# A helical minibinder against an AsnC-type protein

The binder covers a surface where helix meets strand on an HTH asnC-type domain-containing protein from Pseudomonadota. The helical side offers methionine and aromatic side chains among charged ones, while the adjoining strand presents arginines and exposed backbone. All structures and binding effects described here come from computation, with none measured.

Target sequence: MAKSLKSIDEFDRKILNIIQHDNSTPVREFAEKINLSLPAVAKRLQRLKTNGYVIHNKSILSPDLLGINNTIIVNVSVENEAVKELDEIRERFMKCPQIQHCYYVTGDIDFVLILAVKDMQEYERLTRELFFEGGNVRRFRTYVAMERVKSSQDLYLSAL

Starting binder: MITKKEYNKIEMAILADFLNAYMDVAFKLAREGKISKKDAGEAWAELYQEKKKELDKIFKKYIK

The two are predicted to dock like this:
């Protein structure tokens, strides 16, 4: 790991934790919260960004207000795990904009997909494109999230 | 009584369980060479529409 625990101290961790929850926080507010001077916070923040600890700045959108509020989980088992065949199905899943997450996993299945869709009609169409017609799918199982109890990309930084 | 939003979620859950059962049979038949996966997907589209109509008809009286 090029970025070891030696590269991150307690102040860096606090800065990262603040920005992962609210990236609009003014630098002055950082200084107050973590008890550092403004120049010290600014220097650390610039270094953290330059070193790649902050990958993107994104907005979190409302699925409910936008009408894209149905989360569907799909477990997929492939027919053929050869490199070429896995690469084809990976690319297929990567190109599907309704797939928010695609994990190649250990265990009895091969992929776990998380989709955000408008309705069941959209999902029905996607099942035909991705699973019935797409090839290399031995089995898939669909779970509709009745509630998004928790959906977050946050990292638990206190474990560092 | 339930809202349209609540019913839509319930309907999706029922249709997903139906799809899971259908997929197990359809893909077994496809592995045996008795149908194609493309034909199975087209049949699913038809079954989906028929089942959705049945659910909507049955539950209409419970929706606000």
């Amino acid at each position: 790991m090029a970025k070891s625990l030696k590269s991150i101290d307690e102040f860096d961790r606090k800065i990262l934790n603040i920005i992962q929850h609210d990236n609009s926080t003014p630098v002055r507010e950082f200084a107050e919260k973590i008890n550092l001077s403004l120049p010290a916070v600014a220097k650390r923040l610039q270094r953290l960004k330059t070193n790649g600890y902050v990958i993107h700045n994104k907005s979190i959108l409302s699925p409910d207000l936008l009408g894209i509020n149905n989360t569907i989980i799909v477990n997929v088992s492939v027919e053929n795990e050869a490199v070429k065949e896995l690469d084809e199905i990976r690319e297929r899943f990567m190109k599907c904009p309704q797939i928010q997450h695609c994990y190649y996993v250990t265990g009895d299945i091969d992929f776990v997909l998380i989709l955000a869709v408008k309705d069941m009609q959209e999902y029905e169409r996607l099942t035909r494109e991705l699973f019935f017609e797409g090839g290399n799918v031995r089995r898939f199982r669909t779970y509709v999230a009745m509630e998004r109890v928790k959906s977050s990309q946050d990292l638990y930084l206190s474990a560092l | 009584m339930i809202t349209k939003k609540e019913y839509n979620k319930i309907e999706m859950a029922i249709l997903a369980d139906f799809l899971n059962a259908y997929m197990d049979v359809a893909f077994k038949l496809a592995r045996e060479g008795k149908i194609s996966k493309k034909d199975a997907g087209e049949a699913w589209a038809e079954l989906y529409q028929e089942k959705k109509k049945e659910l909507d008809k049955i539950f209409k009286k419970y929706i606000k």

The binder has 64 residues, and every target residue named here carries a higher number than that. Its first helix runs along the target's Arg138 to Val144 strand, and its second faces the helical stretch from Met120 to Glu133. Each round edits the running best, initially the starting binder.

## The Phe132 face and the Met146 loop

Round 1 makes Trp44Gln, which, per the model, probably enhances recognition of the target. On the second helix, tryptophan lies against the target's Glu124 and Phe132. Glutamine keeps those contacts and adds hydrogen bonds to Glu124 and Thr127, suggesting that an amide suits this partly polar spot better than a large ring. The backbone of binder Ala45 also bonds to Glu124, and binder Leu19 shifts from Phe132 and Phe140 to Tyr123. The variant becomes the running best.

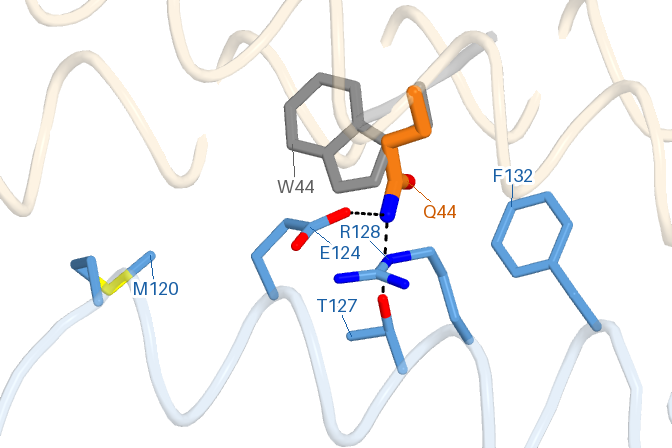
Trp44Gln near Glu124, Thr127 and Phe132, with the old side chain gray, the new one orange and target residues blue. These views use one predicted model apiece and draw its polar contacts as dashes; the description keeps to bonds found in a majority of the models.

Given Phe27Tyr and Ala45Leu in round 2, the variant is expected to fall far short of the running best in binding. Phe27, on the first helix, nestles among the target's Phe132, Val137, Arg138 and Phe140, whereas tyrosine touches only Arg138. Leu45 meets Arg128 as alanine does, but its backbone bond to Glu124 disappears. A hydroxyl may fit poorly among the nonpolar groups around position 27, although either edit could be responsible. Both are dropped.

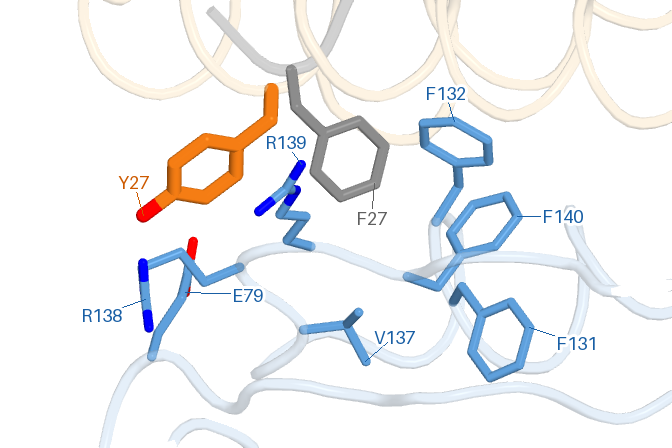
Phe27Tyr beside the target's Phe132, Val137, Arg138 and Phe140.

Swapping in Lys9Phe and Ala40Ser in round 3 is predicted to leave a much weaker binder. In the running best, Lys9 on the first helix rests against the target's Met146, and Ala40 on the second against Phe132. The variant cannot be placed reliably on the target, so there are no new contacts to interpret, and it is set aside.

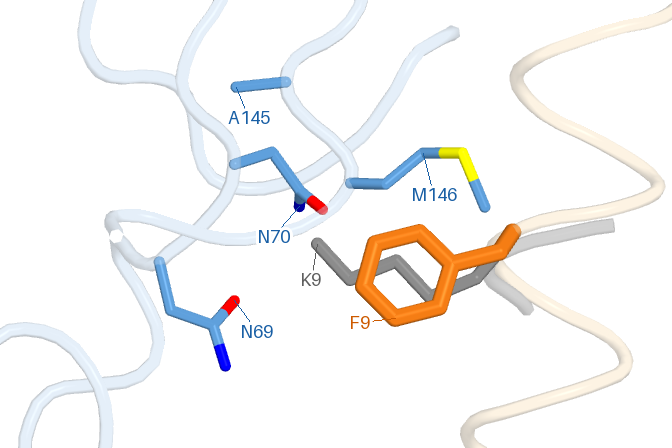
Lys9Phe with the target's Asn69, Asn70, Ala145 and Met146.

Following Lys9Tyr, Leu15Ala and Ala40Glu in round 4, computed binding is sharply reduced. The edits put a ring where lysine meets Met146, shorten the leucine that covers Met120, and bring a charge next to Phe132. Again the binder's position is too uncertain to show which matters, and none is kept.

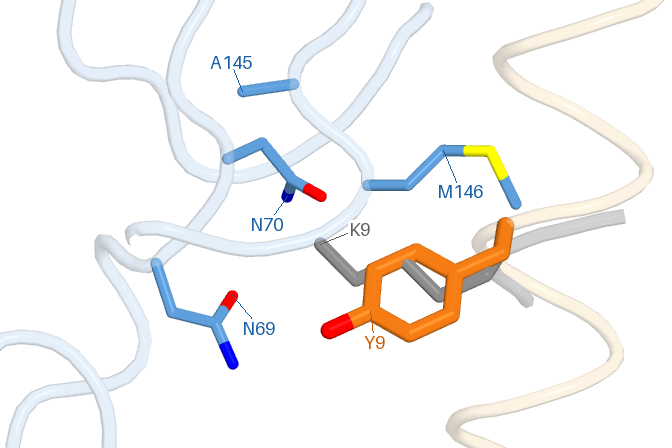
Lys9Tyr near the target's Asn70 and Met146.

## The strand edge and its surroundings

In round 5, the Asn20Asp variant's modelled grip on the target is looser than before. Asn20, midway along the first helix, lies against the target's Arg141 and Thr142 and hydrogen bonds to the Thr142 backbone. Aspartate retains all this and adds a salt bridge to Arg141 and a further bond to Thr142, so its contacts do not explain the decline. Perhaps stripping water from a charged group costs more than those bonds repay. Asparagine stays.

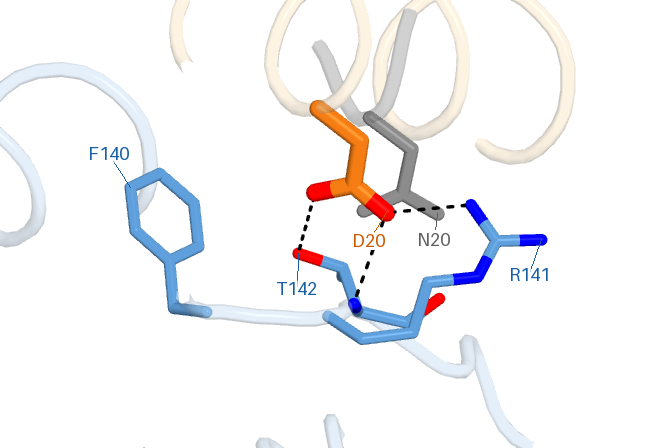
Asn20Asp beside the target's Phe140, Arg141 and Thr142.

Round 6 pairs Lys9Asp with Leu15Gln, and the model suggests that together they impair recognition. The short aspartate only grazes Met146, while glutamine still meets Met120 but offers it a polar group. Elsewhere, binder Gln44 loses its hold on Glu124, though binder Asn8 gains a hydrogen bond to Asn70. Poorer nonpolar cover for the methionines is a plausible cause, and the running best stands.

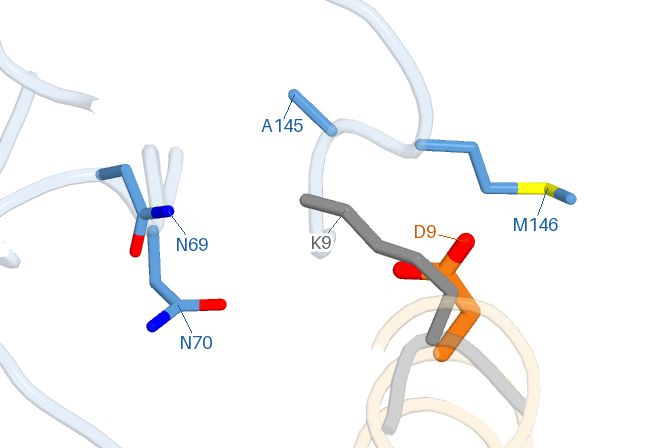
Lys9Asp near the target's Asn69, Asn70 and Met146.

With Lys37Phe and Tyr48Phe in round 7, the variant is expected to surpass the running best in binding. Both sit on the second helix. Phe37 keeps lysine's contact with the target's Phe132 but gives up a salt bridge to Glu79 and a hydrogen bond to the Val137 backbone. Phe48 lies against Met120, Gln121 and Glu124 as tyrosine does, without the bond to the Gln121 backbone, and binder Gln49 and Lys52 now engage Gln121. Nonpolar contact may be worth more here than the lost polar links, though the edits cannot be credited separately. Both are carried forward.

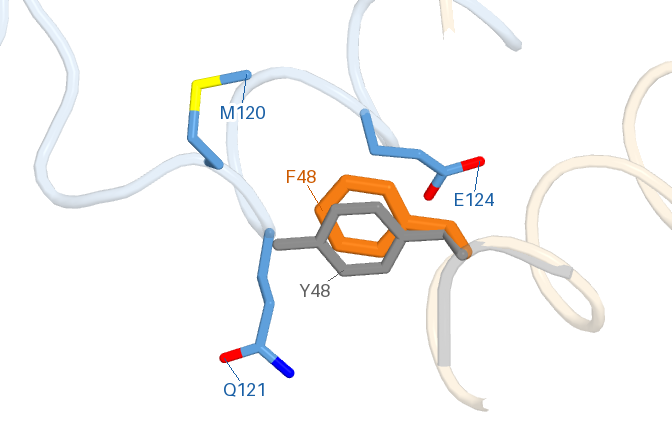
Tyr48Phe against the target's Met120, Gln121 and Glu124.

Introducing Asn20Gln and Gln49Trp in round 8 is predicted to make the binder far weaker. The longer amide at position 20 bonds to the backbone of both Phe140 and Thr142 but no longer nestles against Thr142. Trp49 replaces a hydrogen bond to Gln121 with simple contact. Either the extra reach or the lost bond could be costly, and both edits are discarded.

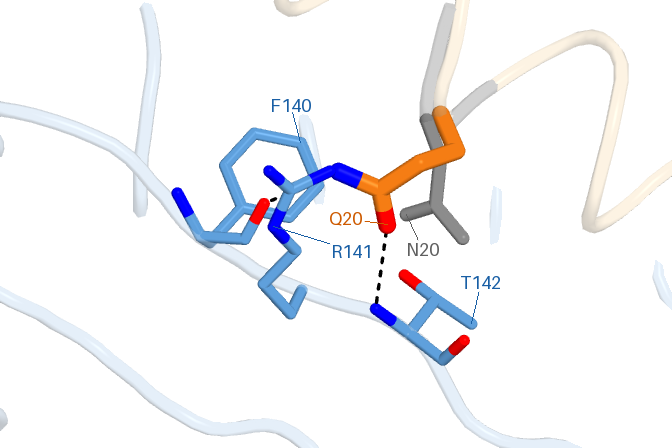
Asn20Gln along the target's Phe140, Arg141 and Thr142.

After Phe27Ile, Gln44Ile and Phe48Leu in round 9, computed binding falls steeply. Ile27 keeps Phe132 and Phe140 but misses Phe131, Val137 and Arg138. Ile44 cannot hydrogen bond to Glu124 or Thr127 and touches only Phe132, while Leu48 retains Glu124 without Met120 or Gln121. Every edited site loses partners, suggesting that greasy side chains alone cannot stand in for the rings and the amide. The running best is unchanged.

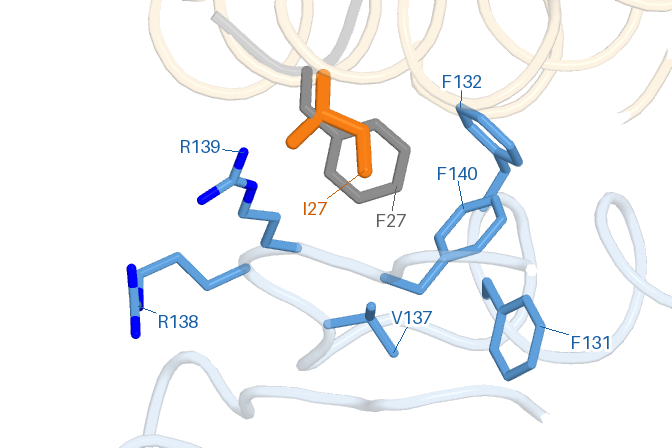
Phe27Ile among the target's Phe131, Phe132, Val137, Arg138 and Phe140.

In round 10, the variant with Asp24Ser, Lys38Gly and Glu42Gln has a looser predicted grip than before. Asp24, on the first helix, forms salt bridges with the target's Arg139 and Arg141, whereas serine merely brushes Arg139. Positions 38 and 42 lose only faint contacts with Glu133 and Arg128, respectively. The missing charge at 24 is the likeliest cause, although glycine may also loosen the second helix. None of the edits is retained.

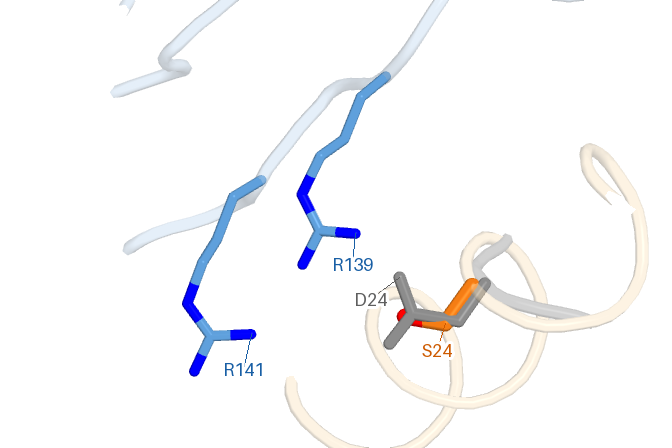
Asp24Ser facing the target's Arg139 and Arg141.

## From the Met120 patch across the interface

Round 11 makes Met12Ala, which in the model probably improves recognition. Methionine, early in the first helix, touches the target's Asn70, Met120 and Val144. Alanine lets go of Asn70 and keeps the nonpolar partners. Lost contact does not itself explain a gain, but a small, helix-favoring residue may sit more easily in this space. The variant becomes the running best.

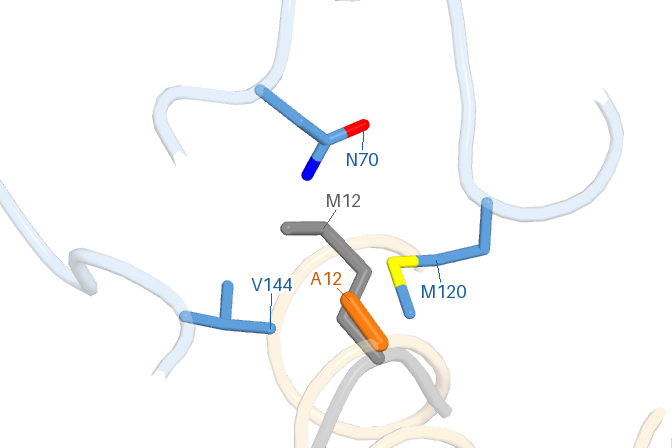
Met12Ala beside the target's Asn70, Met120 and Val144.

Given Ala12Tyr, Ala21Asp and Gly41Glu in round 12, the variant is expected to bind less well than the running best. Tyr12 adds contacts with Asn70 and Asp119, Asp21 loses alanine's light touch on Arg141, and Glu41 presses against Arg128 and Phe132, which glycine only skims. Meanwhile, binder Tyr22 and Ala40 part from Phe132, and Gln44 lies less closely against Glu124. The added bulk may displace established contacts, and the edits are dropped.

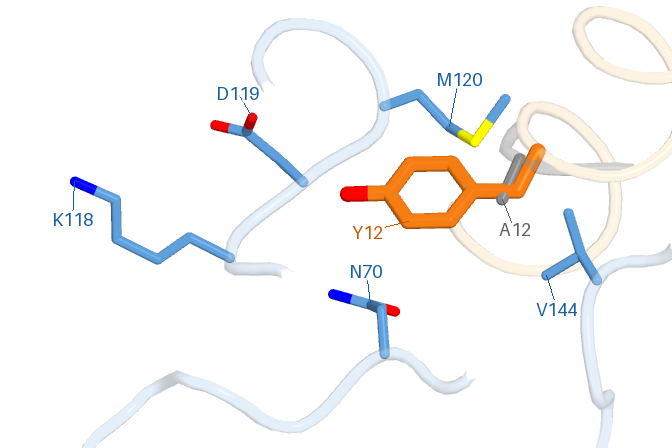
Ala12Tyr near the target's Asn70, Asp119, Met120 and Val144.

Swapping in Asn20His in round 13 leaves a much weaker binder by prediction. Histidine still meets Arg141 and Thr142 and bonds to the Thr142 backbone. However, the bond from the binder's own backbone at position 20 to Arg141 is lost, as is that between binder Gln49 and Gln121. These changes seem modest for so large a drop. Together with the aspartate and glutamine variants, the result suggests a site that prefers a short, neutral amide. Asn20 remains.

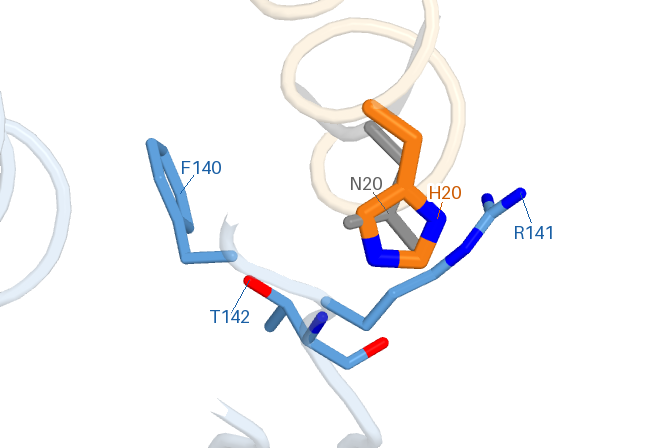
Asn20His beside the target's Phe140, Arg141 and Thr142.

Following Glu42Ala in round 14, modelled binding is essentially unaltered. Both side chains on the second helix only skirt the target's Arg128, and a new hydrogen bond from binder Lys9 to the Ala145 backbone brings no evident benefit. Position 42 appears peripheral, and the running best keeps its glutamate.

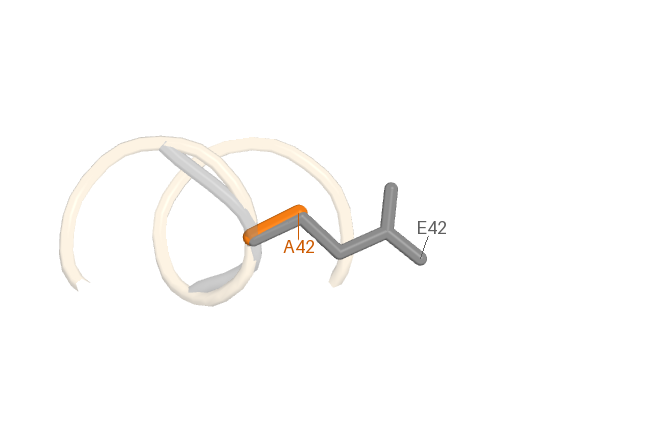
Glu42Ala, with no target residue close enough to be drawn.

In round 15, the variant with Leu19Ile, Asp24Glu and Lys61Pro has a tighter computed grip than before. On the first helix, Ile19 keeps leucine's contact with Tyr123 and adds Glu124 and Phe140, spanning the target's helix and strand. Glu24 preserves the salt bridges to Arg139 and Arg141, although the backbone of binder Asn20 loses its bond to Arg141. Position 61 makes no lasting target contact as either residue. The broader fit of isoleucine is a plausible but unisolated cause, and all three edits are carried forward.

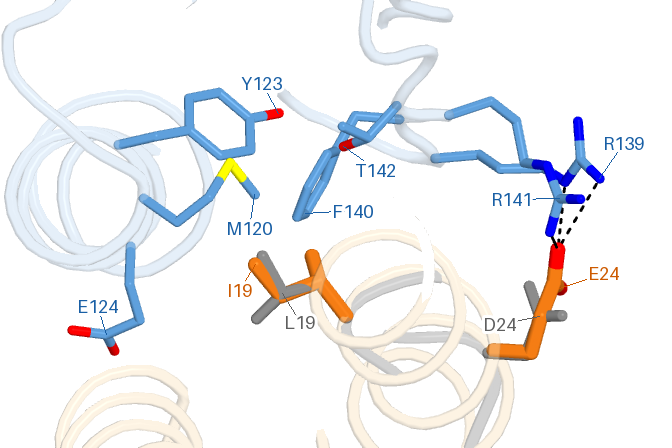
Leu19Ile and Asp24Glu with the target's Tyr123, Glu124, Arg139, Phe140 and Arg141.

Round 16 makes Ala40Phe, which, per the model, probably impairs recognition severely. Alanine sits snugly against the target's Phe132, yet the much larger ring hardly reaches it, presumably because it cannot occupy the same space. A need for something small and nonpolar would also fit the serine and glutamate variants, though those carry other edits. Alanine stays.

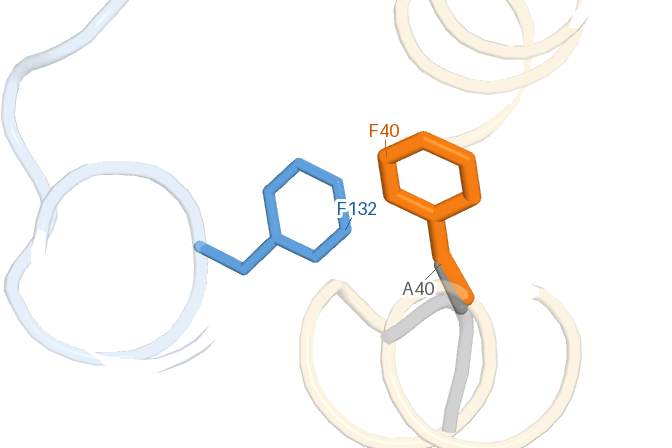
Ala40Phe next to the target's Phe132.

## What this target wants

The overall best is the round 15 design, carrying Met12Ala, Leu19Ile, Asp24Glu, Lys37Phe, Trp44Gln, Tyr48Phe and Lys61Pro. It is predicted to bind far better than the starting binder, with a confidently modelled interface.

Its sequence: MITKKEYNKIEAAILADFINAYMEVAFKLAREGKISFKDAGEAQAELFQEKKKELDKIFKPYIK

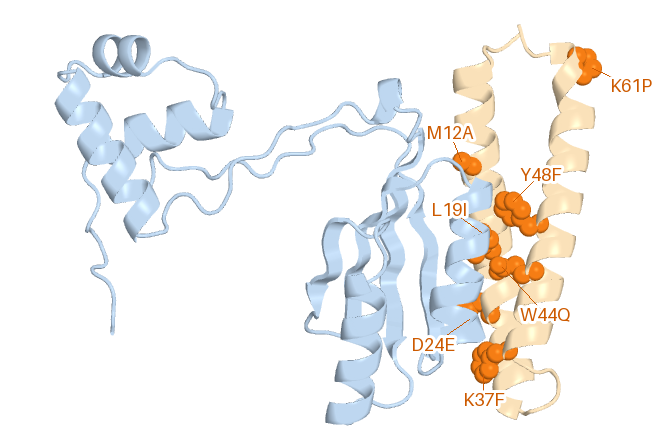
The whole final complex, with the target pale blue, the binder pale orange and side chains that differ from the start as orange spheres.

The predictions favor a closely fitted nonpolar cover for the target's Phe132 and Phe140, built from binder Phe27, Phe37, Ile19 and a small Ala40, with support from Tyr22 and Met23. Around the target's Met120, they favor alanine at binder position 12, leucine at 15 and phenylalanine at 48. Several of these preferences rest on grouped edits and are less certain than the two alanines.

The favored polar groups are specific: glutamine at binder position 44 for Glu124 and Thr127, asparagine at 20 for the Thr142 backbone, and an acid at 24 for Arg139 and Arg141. The predictions argue against bulk at 12 or 40, charge or extra size at 20 and, more tentatively, losing the plain phenyl ring at 27 or the acid at 24. On this surface, they favor side chains that fit the available space over those that simply add contacts.